The target is a bacterial protein containing a transcription regulator TrmB N-terminal domain.

Target sequence: MYSELLQELNLSPNEAKIYEGMLSTGESNASVIALRSNVPRRNVYDALNRLIEKGLVYKIVGTGENLFQAVHPNKLLDLLKEKEKWLTTKLPELRDLYESDPPLKAAFIYSGVEGYKNYHSDLLRVSQKEEVFFLGAKSLWNSPQVNKSFRVNYLKEFEKRKVPYYTLFDPGVLRELPEVVQNAKGEYKVLPDQYATQGLVDIFGDYVVTFSGVHPGRFDDNIRIFIIIDKDLANTYRAWFKMIWDLLPGNSWDQTQKNMLLKKK

Starting minibinder: EIYSIKNEKELDEFIKKASKLAKKSFKEAEKELKKASSSSSSSSSSSSSKLDKLLKLALKFVFESMNFSQALILAFLKRNS

Structure prediction before any mutation:
Amino acid sequence: MYSELLQELNLSPNEAKIYEGMLSTGESNASVIALRSNVPRRNVYDALNRLIEKGLVYKIVGTGENLFQAVHPNKLLDLLKEKEKWLTTKLPELRDLYESDPPLKAAFIYSGVEGYKNYHSDLLRVSQKEEVFFLGAKSLWNSPQVNKSFRVNYLKEFEKRKVPYYTLFDPGVLRELPEVVQNAKGEYKVLPDQYATQGLVDIFGDYVVTFSGVHPGRFDDNIRIFIIIDKDLANTYRAWFKMIWDLLPGNSWDQTQKNMLLKKK
Amino acid sequence: EIYSIKNEKELDEFIKKASKLAKKSFKEAEKELKKASSSSSSSSSSSSSKLDKLLKLALKFVFESMNFSQALILAFLKRNS
Repeated sequence: MYSELLQELNLSPNEAKIYEGMLSTGESNASVIALRSNVPRRNVYDALNRLIEKGLVYKIVGTGENLFQAVHPNKLLDLLKEKEKWLTTKLPELRDLYESDPPLKAAFIYSGVEGYKNYHSDLLRVSQKEEVFFLGAKSLWNSPQVNKSFRVNYLKEFEKRKVPYYTLFDPGVLRELPEVVQNAKGEYKVLPDQYATQGLVDIFGDYVVTFSGVHPGRFDDNIRIFIIIDKDLANTYRAWFKMIWDLLPGNSWDQTQKNMLLKKK
Repeated sequence: EIYSIKNEKELDEFIKKASKLAKKSFKEAEKELKKASSSSSSSSSSSSSKLDKLLKLALKFVFESMNFSQALILAFLKRNS
């Protein structure tokens, strides 16, 4: 019932079955544990010893037989918090190793839902100090493959950024997800219906990012995210964005930028 | 899964090809925009039609450059498989 969660918390399948079964039994011998957890008795002692090493089971002494009891499940959370604290302490050192030799140029592909999440992490990290330009934006974070907690956290973290962003929405977003446009907080325009396109380009810092397998409000399981790092190419695509911006109704790019500077005052 | 152009010579070749196309296409669109501005002393309705054609051209060039870059990355990765 909770075996998948417990295994994600670094328990083996047998350890997960045994711990879960022990939550409702109190003090128990190995025979009772085997019966309740549906783990063969020959496998129970190894799993119990590992659970004791992990601090999730107590061995009870002084009774003449070997009795065991589960530690309160709050211990699972405490163990995670200890790992989080240790990682947090070491993260500056790991970050320095990662950034000690950053590439000036690169070209690579992220794939699938996990690739999309990795792209999101890169975007948030780089764009803390860089303006973001969304050309042909499709609001992919609305995709069914993206769970609600990831989507809410992404939107929350993205809106905490203090550096401006600019959006040219694909017209399919206005048609299918009008609330996304209504609630947009950055400067935006909407491409006309006759110019709906499969194309999508994100530009931030030295990154030019293009996509395949994307649609308004969703992406295919086989999504590919093509990431190119090159300053000249990124500058060229920003010039494209600004030219297209000026060809659409509304404020010119120069006026839009002037208005953003006045808001900062 | 992450697929990357690891070879430095191949990466440089890719970047040069992608940048050349993007810059060339941008200059062509910019030239067409200047032509439309010079001849747009006519009515606003005529100017609006010219701007719509320029918008279509600009979007076409951007997404052609995007598609070229995607195809080129995939081609370089295929060489190493």

All structures and outcomes below are predicted by a model, and none has been checked by experiment.

The first mutant carries the binder changes Glu1Gly, Glu30Gln and Leu74Glu. Glu1 grazes the target's 109–111 strand, while Glu30 and Leu74 rest on target Met243 and Phe226, respectively. The mutant is inferior to the starting design by the score. Gly1 gains backbone hydrogen bonds to target Ser111, Gln30 keeps its contact, and Glu74 adds a salt bridge to target Arg224. Placing a charge beside Phe226 may cost more than that bridge returns.

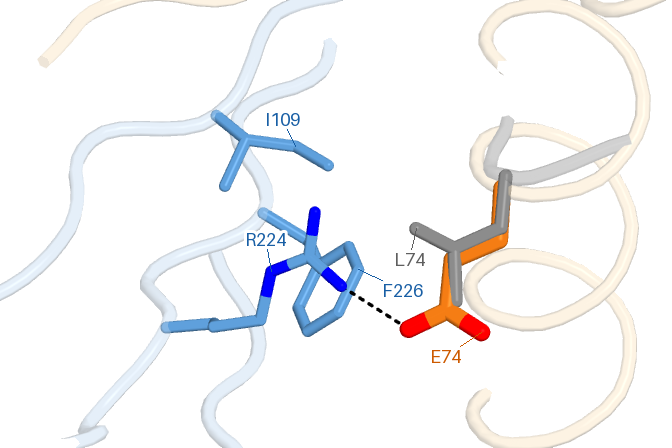
Binder Leu74Glu near target Ile109, Arg224 and Phe226, with the old side chain gray, the new one orange and target residues blue. These views use one predicted model apiece and draw its polar contacts as dashes; only those that persist from model to model count as bonds in the text.

The starting design, still the current lead, next receives Phe14Trp, Phe61Leu and Leu74Ile. Phe14, in the first helix, covers target Ala107 and Ile228; in the second helix, Phe61 skims target Trp240 and Leu74 meets Phe226. A predicted loss follows. Leu61 and Ile74 both reach those partners, but Trp14 has no stable contact, and binder Ile5 and Leu11 each lose one nearby. The larger ring may fit poorly against this target strand.

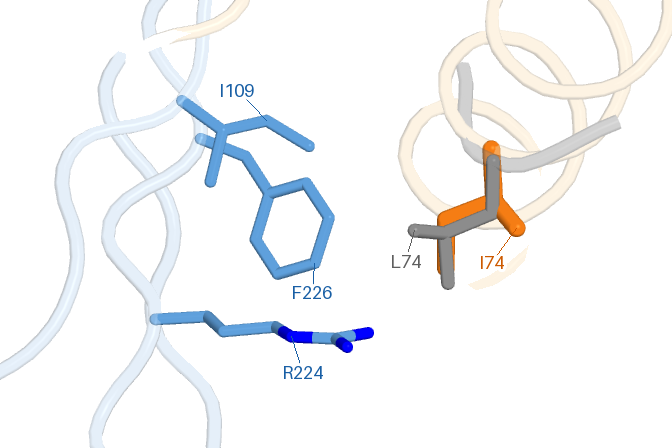
Binder Leu74Ile with target Ile109, Arg224 and Phe226.

Leu33Arg is paired with Leu74Glu, replacing leucines that lie at the fringe of target Leu247 and against target Phe226. By the score, the pair is inferior. Arg33 reaches target Met243 as binder Glu30 loses it, and Glu74 again bridges to target Arg224. Both changes put charge near nonpolar surface, so either could be responsible.

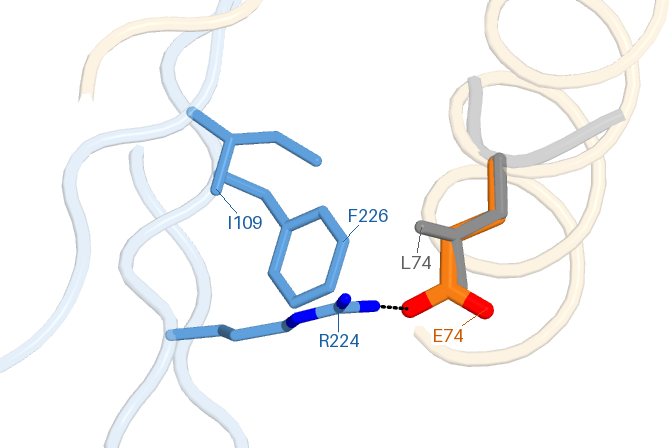
Binder Leu74Glu beside target Ile109, Arg224 and Phe226.

Another mutant combines Glu1Leu with Gln70Ile. Glu1 has only marginal contacts, whereas Gln70 lies against target Phe226 and hydrogen-bonds to target Thr210 and the Phe211 backbone. The result is a predicted loss. Leu1 stays peripheral, and Ile70 touches Thr210 and Phe226 but cannot make either bond, which suggests that nonpolar contact alone is insufficient here.

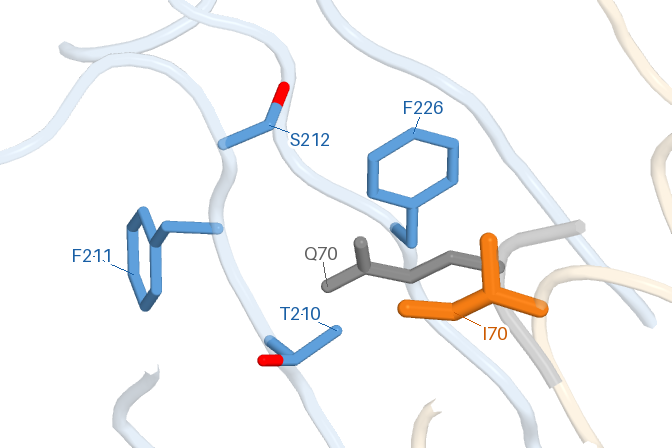
Binder Gln70Ile with target Thr210, Phe211, Ser212 and Phe226.

Leu55Met and Gln70Lys alter the same glutamine and a second-helix leucine nestled among target Pro192, Tyr195, Leu247 and Leu248. This mutant is far inferior by the score. Met55 trades Pro192 for target Ile244. Lys70 keeps the bond to the target's Phe211 backbone but loses that to Thr210, and binder Met66 loses its backbone bond to target Tyr237. Lysine may be a poor substitute because it brings a charge and only donates hydrogen bonds.

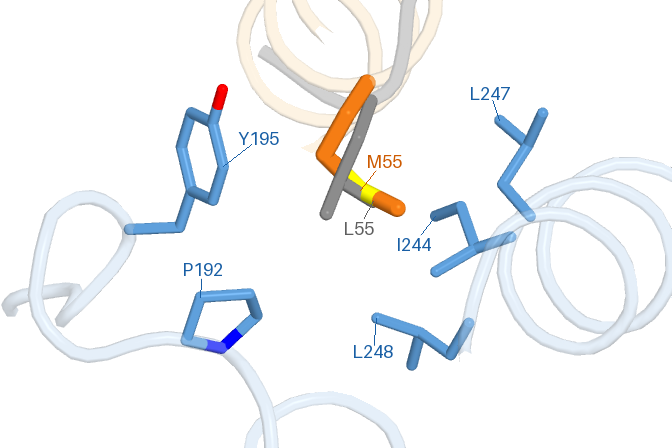
Binder Leu55Met among target Pro192, Tyr195, Ile244, Leu247 and Leu248.

Tyr3Phe and Phe26Leu change a strand residue whose backbone pairs with target Ile109 and a helical residue lying across target Ala239, Trp240 and Met243. The model predicts a loss. Phe3 preserves the pairing, while Leu26 picks up target Thr236 and gives up Met243. Leucine may cover this helical face less well than a flat ring.

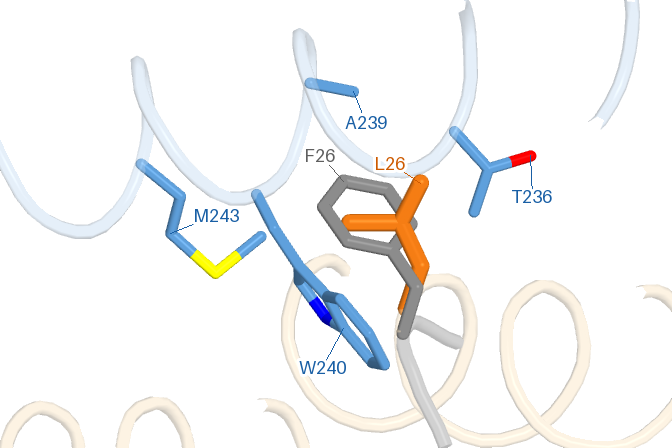
Binder Phe26Leu against target Thr236, Ala239, Trp240 and Met243.

Ser4Gln, Ser19Arg and Ile73Gln are introduced together. Ser4 contacts target Phe108, Ser19 brushes target Asp230 and Leu233, and Ile73 sits against target Ala107, Ile109, Phe226 and Ile228. The mutant is superior by the score and becomes the current lead, with all three changes retained. Gln4 stays on Phe108. Arg19 forms a salt bridge with Asp230 and touches target Asp232, although it also approaches the like-charged target Lys105. Gln73 keeps Ile109 and Phe226 and hydrogen-bonds to the Phe108 backbone. The new polar pairings plausibly explain the gain, but their contributions cannot be separated.

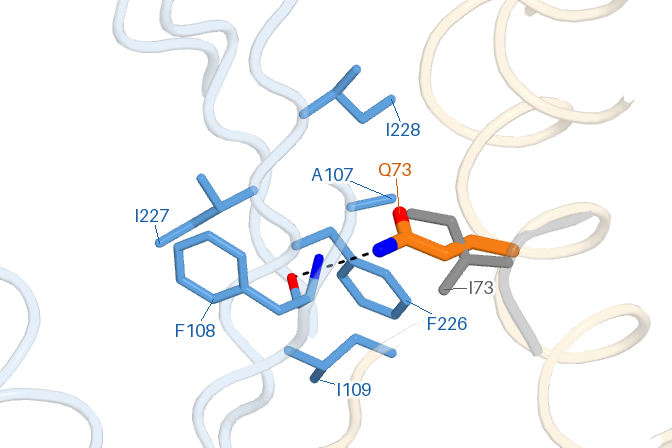
Binder Ile73Gln with target Ala107, Phe108, Ile109, Phe226, Ile227 and Ile228.

This lead then takes Ile5Met and Phe26Trp. Ile5, in a loop, touches target Ala107 and pairs with its backbone; Phe26 now spans target Thr236, Ala239, Trp240 and Met243. The predicted loss is large. Met5 keeps its interactions and Trp26 loses only Thr236, so the contacts do little to explain so steep a fall.

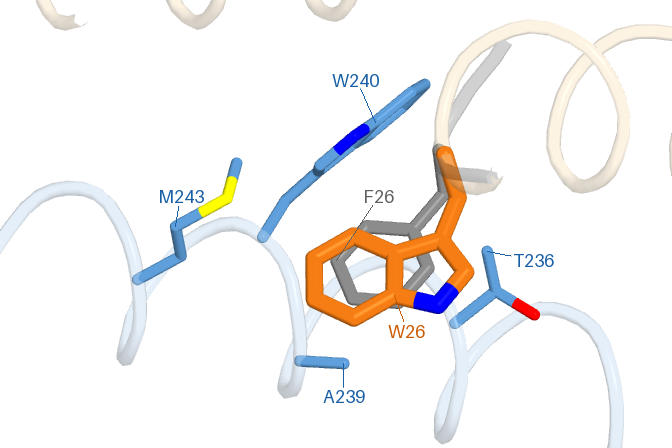
Binder Phe26Trp against target Thr236, Ala239, Trp240 and Met243.

In the Glu1Tyr and Lys23Asn mutant, the replaced glutamate pairs with the backbone of target Ser111, and the lysine lightly touches target Asp232 and Thr236. The score is essentially unchanged, and the current lead stands. Tyr1 keeps the pairing, as expected for a main-chain interaction, and Asn23 adds a hydrogen bond to Thr236 without evident net benefit.

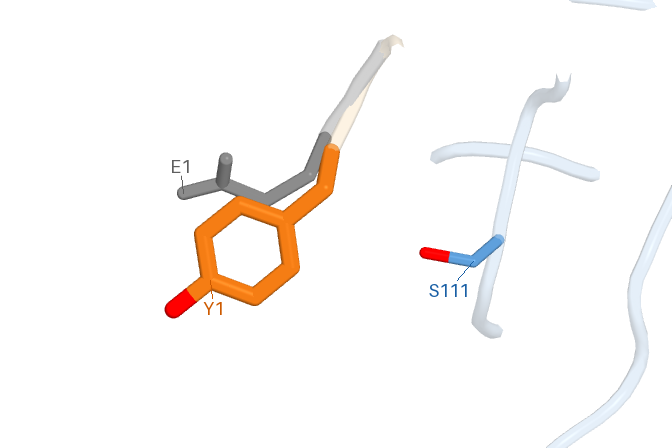
Binder Glu1Tyr next to target Ser111.

Ala22Leu, Glu30Lys and Val62Trp follow. Ala22 sits just off target Leu233, Thr236, Tyr237 and Trp240, Glu30 touches target Met243, and Val62 fits against target Leu135, Tyr237 and Trp240. The combination is markedly inferior by the score. Leu22 makes closer contacts, but Lys30 disengages and Trp62 leaves valine's partners for target Gly199. Binder Leu55 and Lys56 also lose contacts, suggesting that the added bulk shifts the second helix.

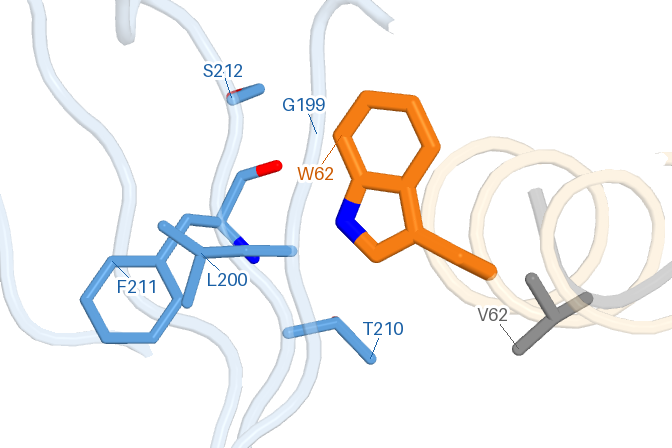
Binder Val62Trp, with the old binder laid onto the new pose, near target Gly199, Leu200, Thr210, Phe211 and Ser212.

Ile15Tyr and Leu33Ala affect two first-helix residues, one against target Lys105 and Asp230, the other loosely near target Met243 and Leu247. They produce a large predicted loss. Tyr15 gains contacts and hydrogen-bonds to the backbones of target Ala106 and Ile229, but binder Ile5 and Leu11 lose side-chain contact with target Ala107, and Ala33 makes no lasting contact. The tyrosine may win its interactions by displacing its neighbors.

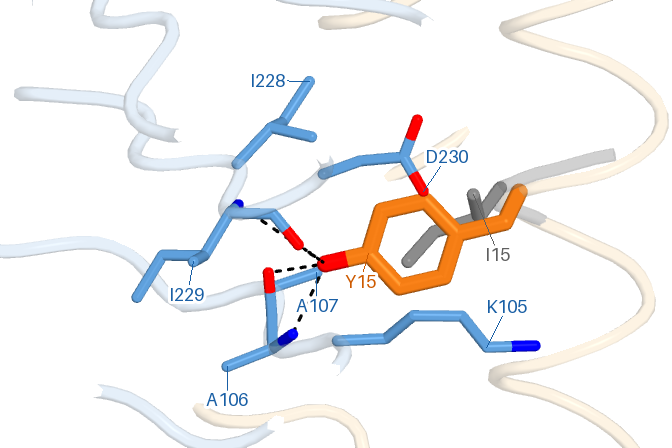
Binder Ile15Tyr with target Lys105, Ala106, Ala107, Ile228, Ile229 and Asp230.

Leu11Gln, Ile15Glu and Leu59Ile replace three nonpolar interface residues. Leu11 runs along target Lys105, Ala106 and Ala107, Ile15 meets target Lys105 and Asp230, and Leu59 lies among target Leu191, Tyr195 and Ile244. The mutant is far inferior by the score. The model cannot place it reliably, so its contacts are unknown. Weakened hydrophobic packing and repulsion between Glu15 and Asp230 are possible causes.

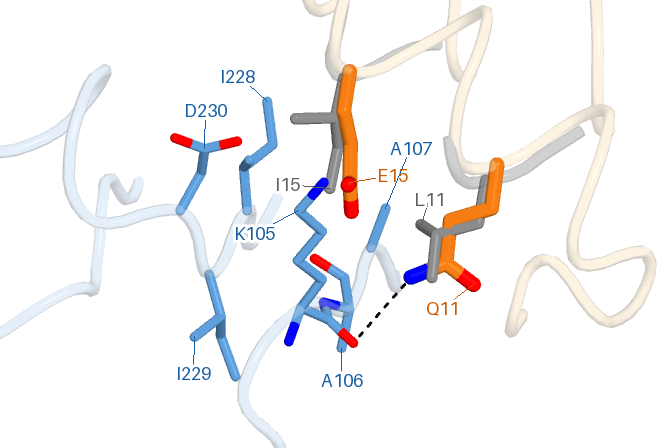
Binder Ile15Glu and Leu11Gln with target Lys105, Ala106, Ala107, Ile228, Ile229 and Asp230.

Ile2Lys is combined with Ala29Leu. Ile2, on the binder's strand, contacts target Phe108 and Tyr110, and Ala29 touches target Met243. A predicted gain results, and both changes carry forward in a new current lead. Lys2 keeps both aromatic partners, while Leu29 reaches target Trp240 as well as Met243. Binder Ala58 also gains a backbone hydrogen bond to Trp240. Fuller enclosure of that tryptophan may contribute, though neither change is tested alone.

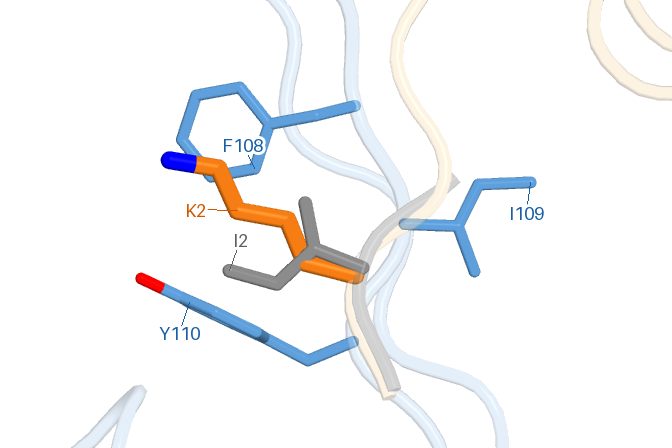
Binder Ile2Lys beside target Phe108, Ile109 and Tyr110.

Val62Phe, Ser65Phe and Leu74Glu all fall in the second helix. Val62 contacts target Tyr237 and Trp240, Ser65 hydrogen-bonds to Tyr237 and touches Trp240, and Leu74 meets target Ile109 and Phe226. Against the current lead, this is a large predicted loss. Phe62 extends to target Leu135 and Val201, Phe65 touches target Leu233 and Tyr237 without the hydrogen bond, and Glu74 exchanges Ile109 for a salt bridge to target Arg224. Crowding and the lost bond could both matter.

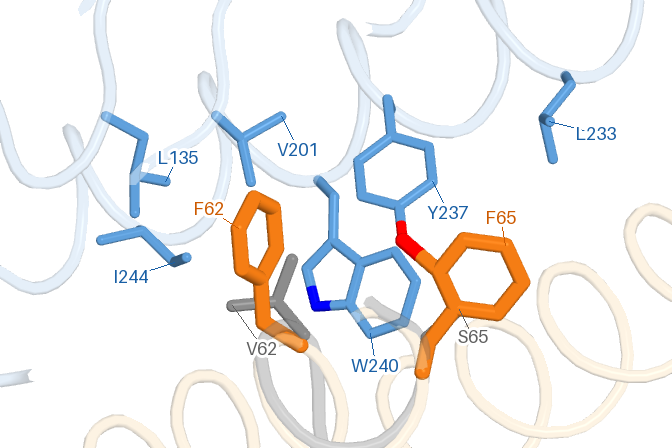
Binder Val62Phe and Ser65Phe among target Leu135, Val201, Leu233, Tyr237, Trp240 and Ile244.

Val62Phe recurs with Ile15Leu, at positions facing target Tyr237 and Trp240 and target Lys105 and Asp230, respectively. The mutant is about level by the score, so neither change is adopted. Leu15 keeps isoleucine's partners, and Phe62 adds target Leu135, Val201 and Ile244. Phenylalanine thus appears tolerable at 62, which points to Phe65, Glu74 or their combination with Phe62 in the preceding loss.

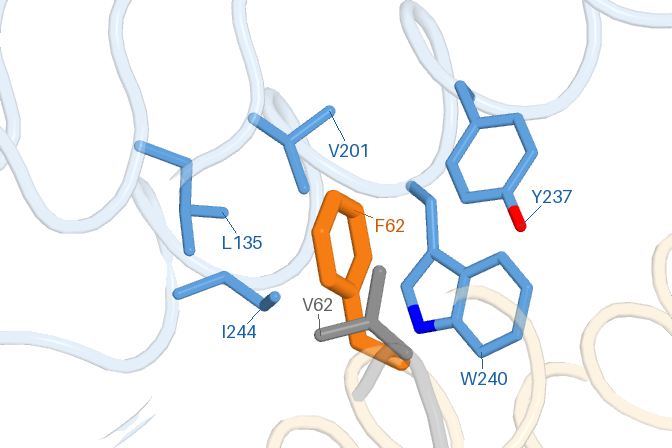
Binder Val62Phe with target Leu135, Val201, Tyr237, Trp240 and Ile244.

Ser65Phe and Gln70Phe replace the side chains that hydrogen-bond to target Tyr237 and to target Thr210 and Phe211. The score marks this mutant as far inferior. Phe65 turns toward target Val201, Val208, Thr210 and Ile228, Phe70 finds no consistent partner, and binder Leu29 and Ala58 lose their hold on target Trp240. The rings probably disturb the helix's fit as well as removing its polar anchors.

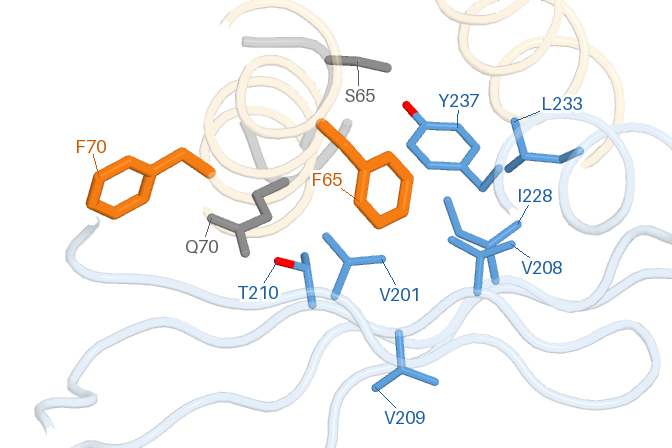
Binder Ser65Phe and Gln70Phe with target Val201, Val208, Val209, Thr210, Ile228, Leu233 and Tyr237.

Ile15Leu, Lys23Gln and Ser65Phe form a further mutant. Ile15 contacts target Lys105 and Asp230, Lys23 forms a salt bridge with target Asp232 in the current lead, and Ser65 bonds to target Tyr237. The model predicts a large loss. Leu15 keeps its partners, Gln23 loses the bridge, and Phe65 touches target Leu233 and Tyr237 without bonding. Because leucine at 15 is tolerated earlier and every Phe65 mutant fares much worse than the lead, Phe65 is the likeliest cause, though the lost bridge may contribute.

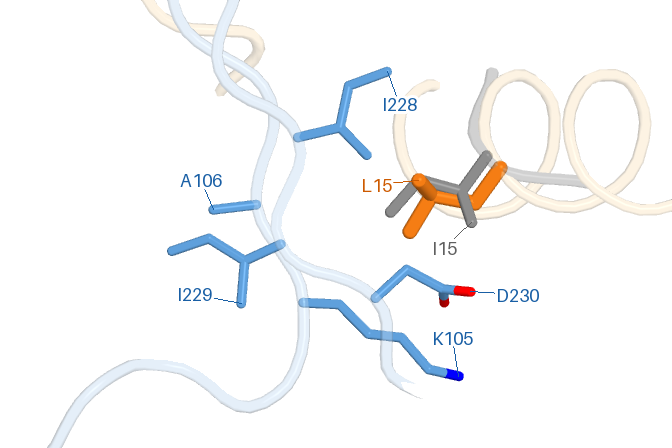
Binder Ile15Leu near target Lys105, Ala106, Ile228, Ile229 and Asp230.

The best design overall carries Ile2Lys, Ser4Gln, Ser19Arg, Ala29Leu and Ile73Gln. It is far superior to the start by the score, and its interface is predicted with confidence.

Final minibinder: EKYQIKNEKELDEFIKKARKLAKKSFKELEKELKKASSSSSSSSSSSSSKLDKLLKLALKFVFESMNFSQALQLAFLKRNS

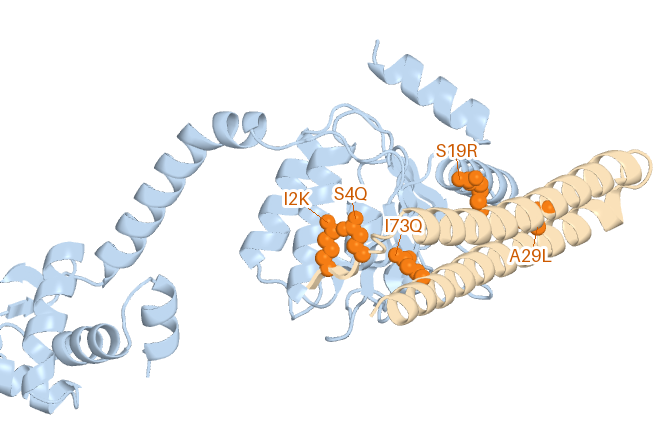
The final complex, with the target pale blue, the binder pale orange and side chains that differ from the start shown as orange spheres.

The predictions favor a binder whose residues 1, 3 and 5 pair through the backbone with target Ser111, Ile109 and Ala107, supported by nonpolar Leu11, Phe14 and Ile15 or Leu15. The target's Trp240 and Met243 appear to suit binder Phe26 and Leu29, with valine or phenylalanine at 62 beside Trp240. Binder Leu55 and Leu59 cover the hydrophobic patch around target Tyr195, and Leu74 covers target Ile109 and Phe226.

Polar residues are favored where they have specific partners: binder Ser65 with target Tyr237, Gln70 with target Thr210 and the Phe211 backbone, Gln73 with the target's Phe108 backbone, and Arg19 and Lys23 with target Asp230 and Asp232. Because every mutant combines changes, these preferences remain inferences. The predictions argue most consistently against phenylalanine at binder position 65, replacement of Gln70 and glutamate at 74. They also caution against tryptophan at 14, 26 or 62, tyrosine at 15, and polar replacements at 11 and 15.